The target is a NUDIX domain-containing protein from an Anaerolineae bacterium, possibly a single domain of it. Its site combines a helical stretch with nearby strands and loops. No assay was run, so every structure and every effect on binding here is a model's prediction.

Target sequence: MMDETEVAAIAKRYGQPLRRSVDLEIGQDLFLTRFVRSDDRRGEVVLALEMADGKLLLHRKDHYNPPSFRLLSGGINHNEPVLQALHREVREETNLQVEVRRFLAVIEYQMHFGEIDLPFSSYVFHVKELAGQLIPDDGEIAELRVVKPSEIFKVADELRNIPGERGYWGRWRAIAHDVVDETW

Starting sequence of the 94-residue minibinder: MRIVERFEVGDYEVEVEVTIDDDDDDDDDDEFSKRRIERIARKLIAFIKYKLEKGDLEDLEEILRKHFGGYNGSDFHFEGNNFHITLKLKKKRR

Structure prediction before any mutation:
Amino acid sequence: MMDETEVAAIAKRYGQPLRRSVDLEIGQDLFLTRFVRSDDRRGEVVLALEMADGKLLLHRKDHYNPPSFRLLSGGINHNEPVLQALHREVREETNLQVEVRRFLAVIEYQMHFGEIDLPFSSYVFHVKELAGQLIPDDGEIAELRVVKPSEIFKVADELRNIPGERGYWGRWRAIAHDVVDETW
Amino acid sequence: MRIVERFEVGDYEVEVEVTIDDDDDDDDDDEFSKRRIERIARKLIAFIKYKLEKGDLEDLEEILRKHFGGYNGSDFHFEGNNFHITLKLKKKRR
Repeated sequence: MMDETEVAAIAKRYGQPLRRSVDLEIGQDLFLTRFVRSDDRRGEVVLALEMADGKLLLHRKDHYNPPSFRLLSGGINHNEPVLQALHREVREETNLQVEVRRFLAVIEYQMHFGEIDLPFSSYVFHVKELAGQLIPDDGEIAELRVVKPSEIFKVADELRNIPGERGYWGRWRAIAHDVVDETW
Repeated sequence: MRIVERFEVGDYEVEVEVTIDDDDDDDDDDEFSKRRIERIARKLIAFIKYKLEKGDLEDLEEILRKHFGGYNGSDFHFEGNNFHITLKLKKKRR
């Protein structure tokens, strides 16, 4: 559940975020896997992680062909502050330390499956590589790559064009990439 | 702890029972685990009701097996670490 006091505190430190409301249809597999079985999360962070060369870090956790690269993201535990989740996820996934540069957006989803409506919040940040050696978590991450920030819209398009049942996941994931494109 | 939802869909009487493992007997407030299981149960019940109302009964067994584990018979039983889910369908014609 989104806490407006928490959002205001983060915005005071890192900039007022773009606020976006999205109604999004999801399929039964995404509903069951992400929003029923994984209901131990109160939201997620999405990270435009700027590497030393100015490019954004992308990853994939799957082995589909073609691959589905996207910005790093991670769930926020129910009792966990948003910024704590941000730093925990970066460390767990990449072994990096980052500096938060800007609070880019809050995306308030209403996820629809038939008559069932589920609220879900994504918190989007610009973060910059500060320290550490990039060591991807090989238990979760299958591959890393980078993209110029000016080309993040291509990543969104690739996600949006994923065919079949996985396309519900892709259309969901694409939204944050559109937001990064708009707020960079 | 036991959550039971009964409803009717078409010619069926439906019972969904979620049992949270009471044998833990921990006196501390594992409130987050119980709330999580309750949220899962409520969403699963809503999903089952939706599928039944759309008449998608024939695929329901396959979907539940895919996501929650296998089961033989006319009733569905799921077992997690700390909970059990039972779905019973009974035709109303009497």

Each design is compared with the parent sequence, the best so far. All mutations are in the binder.

## Design 1

Evaluate A46S/Y50V: is the predicted binder better, worse or equivalent?

Prediction: Worse. In the parent's first helix, A46 rests against target I116 and Y50 against target F113 and G114. The variant cannot be placed reliably. Serine adds polarity and valine shortens the reach, and either might weaken this nonpolar patch.

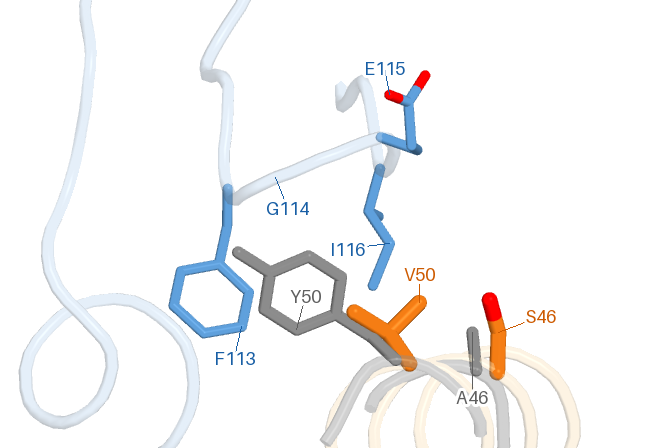
Y50V and A46S, overlaid on the parent pose near target F113 to I116, with old side chains gray, new ones orange and target residues blue. The close-ups each come from a single predicted structure, whose polar contacts are dashed; the description keeps to bonds found in a majority of the models.

## Design 2

Is Y50K/K51M predicted to gain affinity?

Prediction: No, affinity falls, and the pose is uncertain. The mutations remove the binder's ring beside target F113 and the neighbouring lysine's hydrogen bond to target Q28. Either loss could matter.

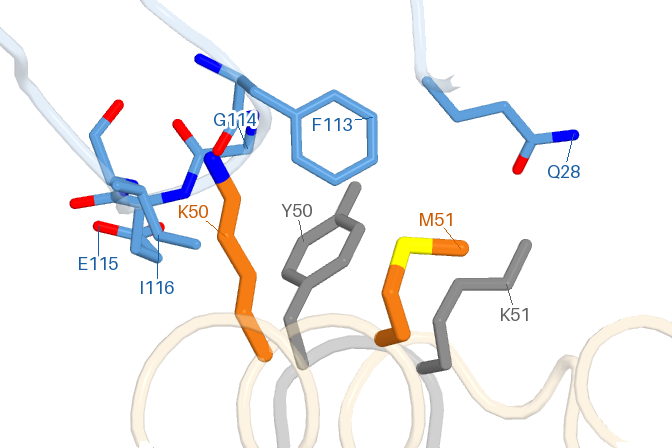
Y50K and K51M, overlaid on the parent pose near target Q28 and F113.

## Design 3

Is modelled binding preserved, improved or reduced following K43V/F68D?

Prediction: Reduced, with no dependable pose. Binder K43 hydrogen-bonds to the target's F35 backbone, pairs with its D39 and touches its L118; valine cannot make those polar bonds. In the second helix, F68D puts a charge where a ring meets target L32 and R37.

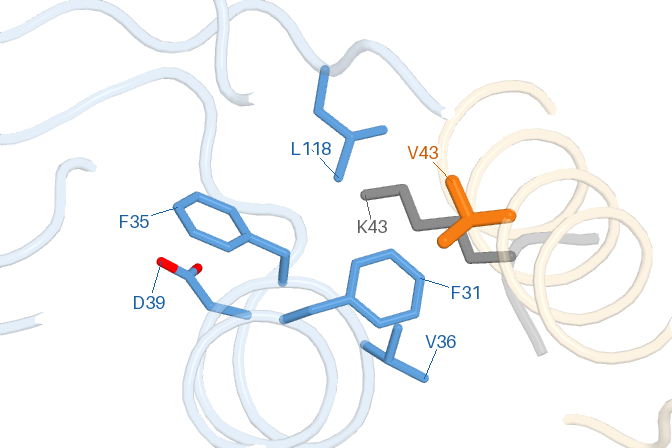
K43V beside target F35, D39 and L118.

## Design 4

Should I expect A46W/H67V to bind better or worse than the parent sequence?

Prediction: Worse, and its placement is unresolved. Tryptophan may crowd target I116. Valine removes the second-helix histidine that hydrogen-bonds to target D29 and lies against target L32.

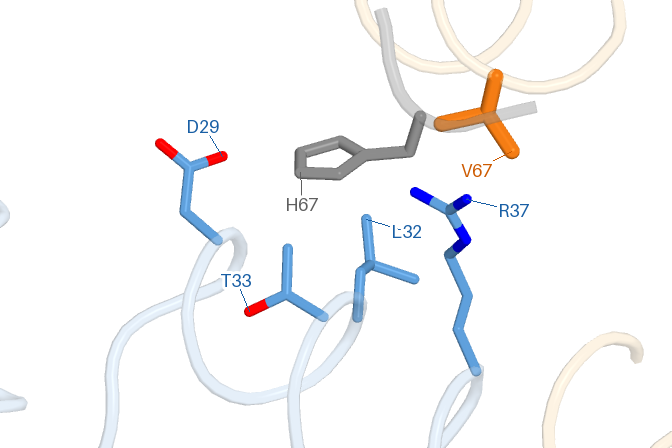
H67V, overlaid on the parent pose near target D29, L32 and R37.

## Design 5

Does F32M/A46M make the modelled binder stickier?

Prediction: No, about equally sticky, so the parent stays. Binder position 32, in the first helix, shifts from target N79 to H78, while M46 still meets target I116. Binder R36 gains a salt bridge to target D40. Flexible methionine seems tolerable at both positions.

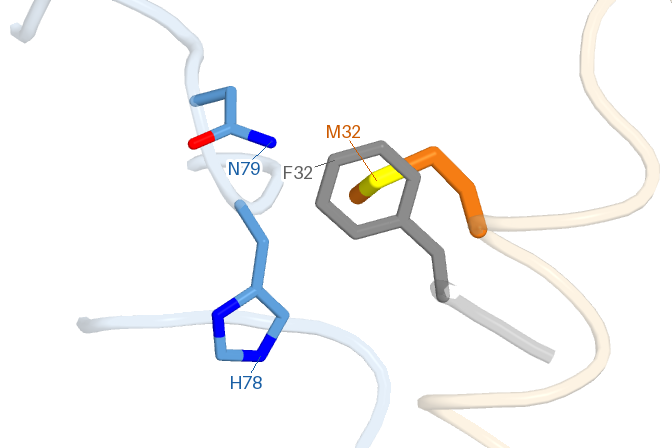
F32M beside target H78 and N79.

## Design 6

Evaluate Y50W/I63V: is the predicted binder better, worse or equivalent?

Prediction: Equivalent, and neither mutation is kept. Binder W50 retains target F113 but loses G114. In the second helix, V63 touches target Q28 as isoleucine does. Conserving aromatic and branched character plausibly preserves the fit.

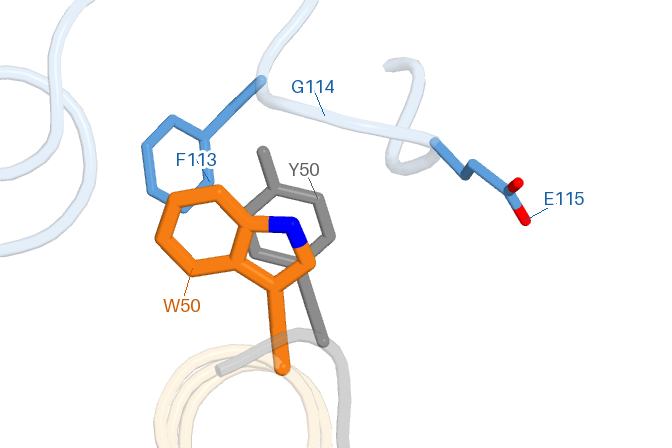
Y50W beside target F113 and G114.

## Design 7

Is F32Q/Y50W predicted to gain affinity?

Prediction: No, affinity drops, and no reliable pose emerges. Y50W is tolerated in design 6, so suspicion falls on glutamine replacing the ring against target N79, though that mutation is never tested alone.

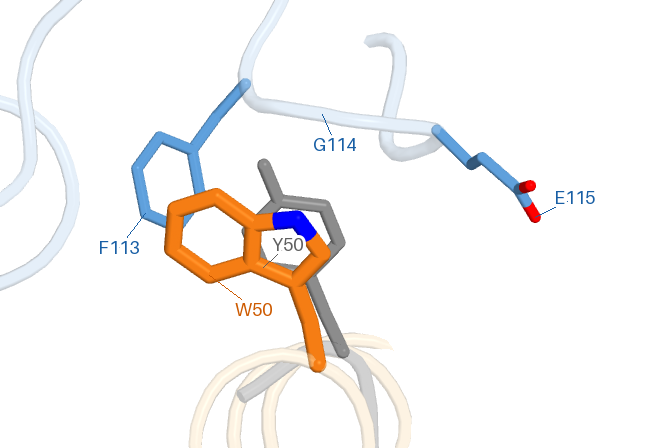
Y50W near target F113, G114 and E115.

## Design 8

Is modelled binding preserved, improved or reduced following R39N/I63Y?

Prediction: Reduced, with the docking in doubt. First-helix R39 forms a salt bridge with target D39 and a hydrogen bond to target H78; asparagine is shorter and uncharged. Tyrosine may also be too bulky beside target Q28.

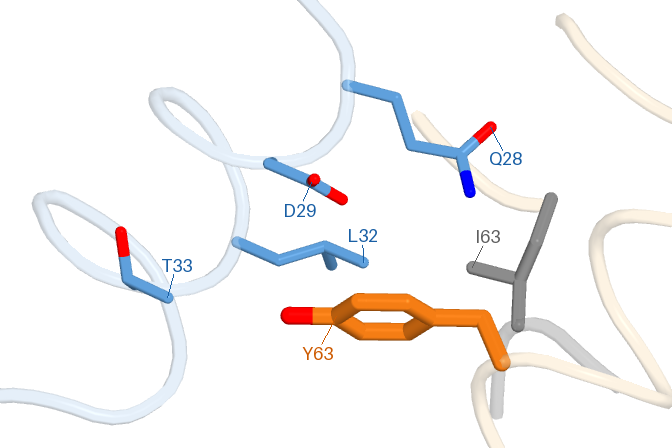
I63Y near target Q28, D29 and L32.

## Design 9

Should I expect R39Y/H67N to bind better or worse than the parent sequence?

Prediction: Worse, without a trustworthy pose. Tyrosine cannot replace the charge facing target D39. Asparagine can hydrogen-bond but may cover target D29 and L32 less well than histidine.

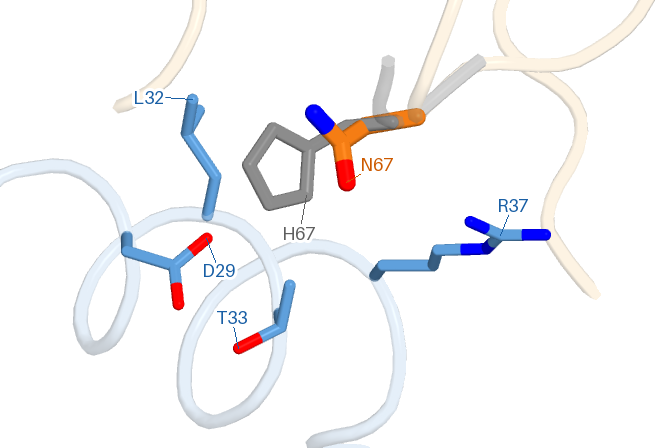
H67N near target D29, L32 and R37.

## Design 10

Does F47L/H67K make the modelled binder stickier?

Prediction: No, less sticky, and the pose is unsettled. First-helix F47 nestles among target F31, L32 and F113, a space leucine may underfill. Lysine could pair with target D29 but lacks histidine's flat packing surface.

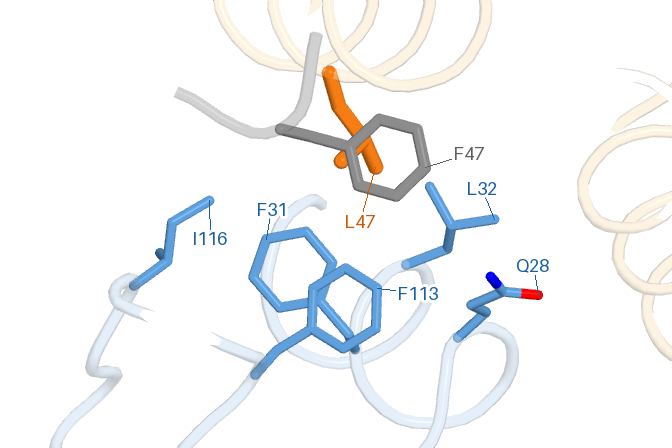
F47L near target F31, L32 and F113.

## Design 11

Evaluate F32Y/K43H: is the predicted binder better, worse or equivalent?

Prediction: Better, and this becomes the parent sequence. Binder H43 gives up the salt bridge to target D39, keeps the F35 backbone hydrogen bond and L118 contact, and adds packing against F31. A polar ring may suit this mixed surface. Binder Y32 only grazes target N79, and binder H67 now leans on target R37. The mutations share the credit.

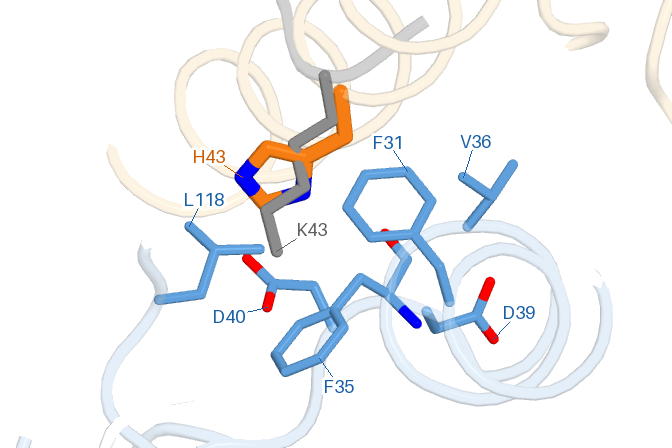
K43H beside target F31, F35, D39 and L118.

## Design 12

Is H43Y/F47Y predicted to gain affinity?

Prediction: No, affinity declines. Binder Y43 packs more widely, reaching target I116, but loses the hydrogen bond to the target's F35 backbone. Binder Y47 keeps its hydrophobic neighbours and hydrogen-bonds to target Q28. The lost backbone bond, or a hydroxyl in greasy surroundings, may outweigh these additions.

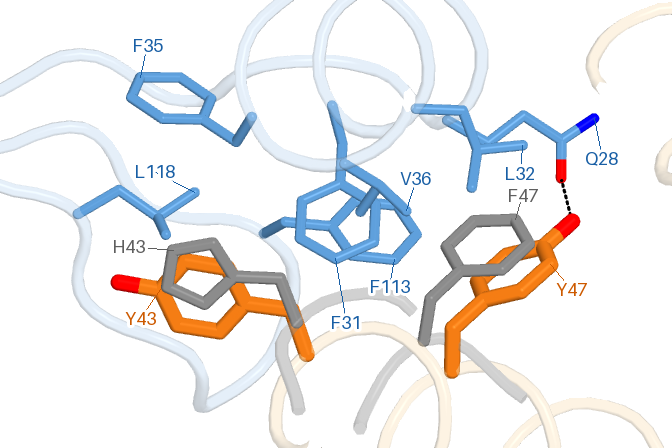
F47Y and H43Y near target Q28, F31, F35 and L118.

## Design 13

Is modelled binding preserved, improved or reduced following L52I/I63V?

Prediction: Improved, and both mutations carry forward. First-helix position 52 has no persistent target contact before or after, and V63 touches target Q28 just as isoleucine does. The contacts do not explain the gain.

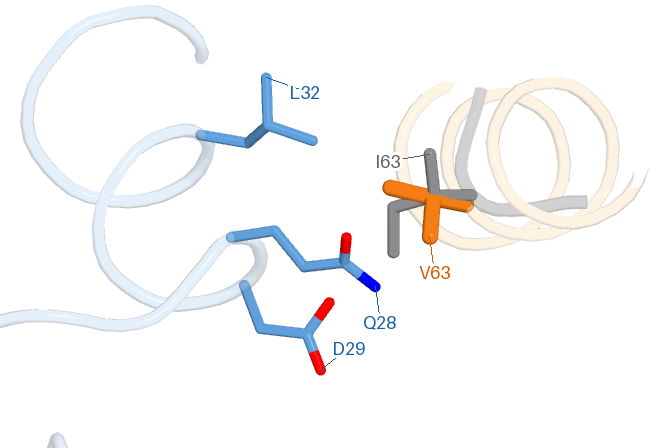
I63V beside target Q28, D29 and L32.

## Design 14

Should I expect D59E/T86H to bind better or worse than the parent sequence?

Prediction: Far better, making this the new parent. Second-helix E59 keeps aspartate's hydrogen bond to target Q28 and, being longer, also packs against it. Binder V63 now reaches target L32, and H67 adds a hydrogen bond to target R37. The helix may sit more snugly, although T86H, on a strand without lasting target contact, could also contribute.

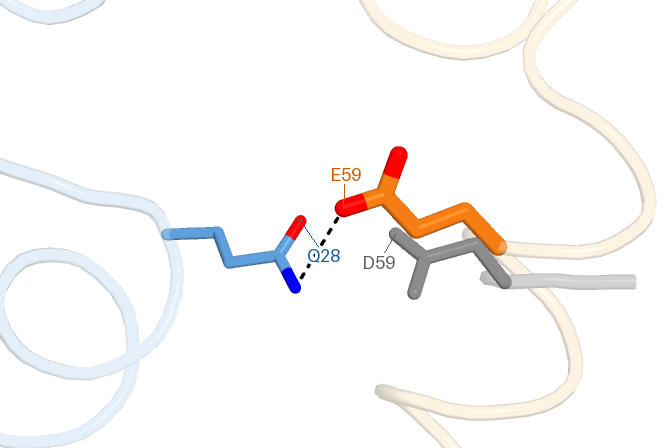
D59E beside target Q28.

## Design 15

Does K51M/F78Y make the modelled binder stickier?

Prediction: No, much less sticky. Binder M51 loses lysine's hydrogen bond and merely brushes target Q28. Strand position 78, previously without steady contact, now skims target R37. Binder R39 loses its hydrogen bond to target H78, while binder I40 and H43 lose packing on target D40 and F35, suggesting that the first helix shifts.

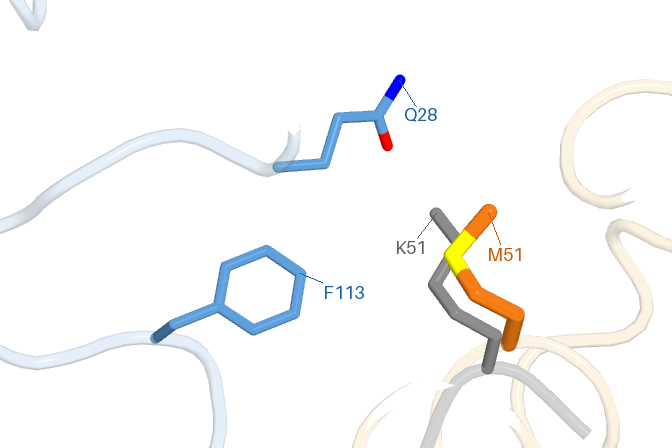
K51M near target Q28 and F113.

## Design 16

Evaluate K51L/H67L: is the predicted binder better, worse or equivalent?

Prediction: Far worse, with no credible placement. Leucine side chains cannot supply the hydrogen bonds from binder K51 to target Q28 or from H67 to target D29 and R37, which probably costs both helices their polar anchors.

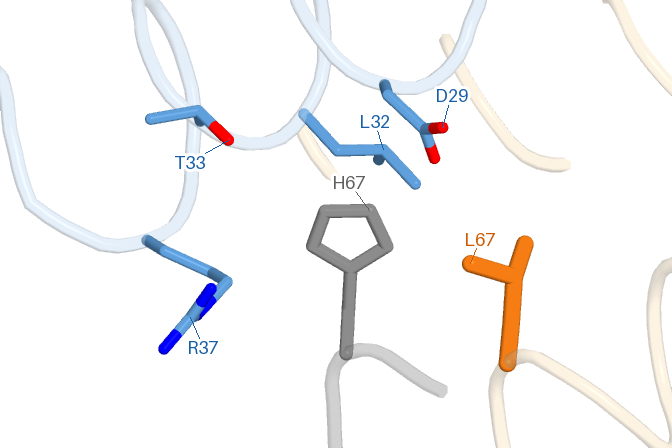
H67L, overlaid on the parent pose near target D29, L32 and R37.

## The resulting binder

Design 14 is the best overall, carrying F32Y/K43H/L52I/D59E/I63V/T86H. It is predicted to bind far better than the start, with a confidently modelled interface.

Final sequence: MRIVERFEVGDYEVEVEVTIDDDDDDDDDDEYSKRRIERIARHLIAFIKYKIEKGDLEELEEVLRKHFGGYNGSDFHFEGNNFHIHLKLKKKRR

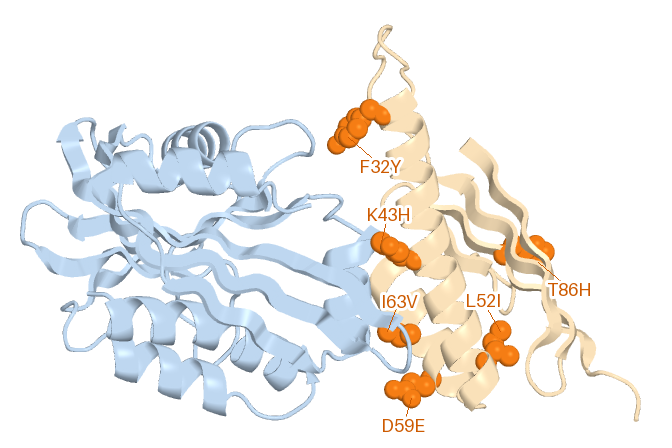
The final complex, with the target pale blue, the binder pale orange and side chains that differ from the start as orange spheres.

## What this target wants

The predictions favor a hydrophobic centre bordered by polar anchors. On the binder's first helix, that means phenylalanine at 47 against target F31, L32 and F113, an aromatic at 50 against target F113, and alanine or methionine at 46 against target I116. Position 43 favors a side chain such as histidine that both packs and hydrogen-bonds to the target's F35 backbone. Binder R39 supplies charge, finally pairing with target D40 and bonding to H78.

Around target Q28, the predictions favor binder K51 and E59 for hydrogen bonds and a compact V63 for packing. Binder H67 bridges target D29, L32 and R37, supported by K66 against target D29 and F68 against target V36 and R37.

Avoid stripping polar groups from binder positions 43, 51 and 67, removing the charge at 39, or dropping the rings at 47, 50 and 68. Every design that does so is predicted to bind worse, though mutations always come in pairs, so each individual preference remains an inference.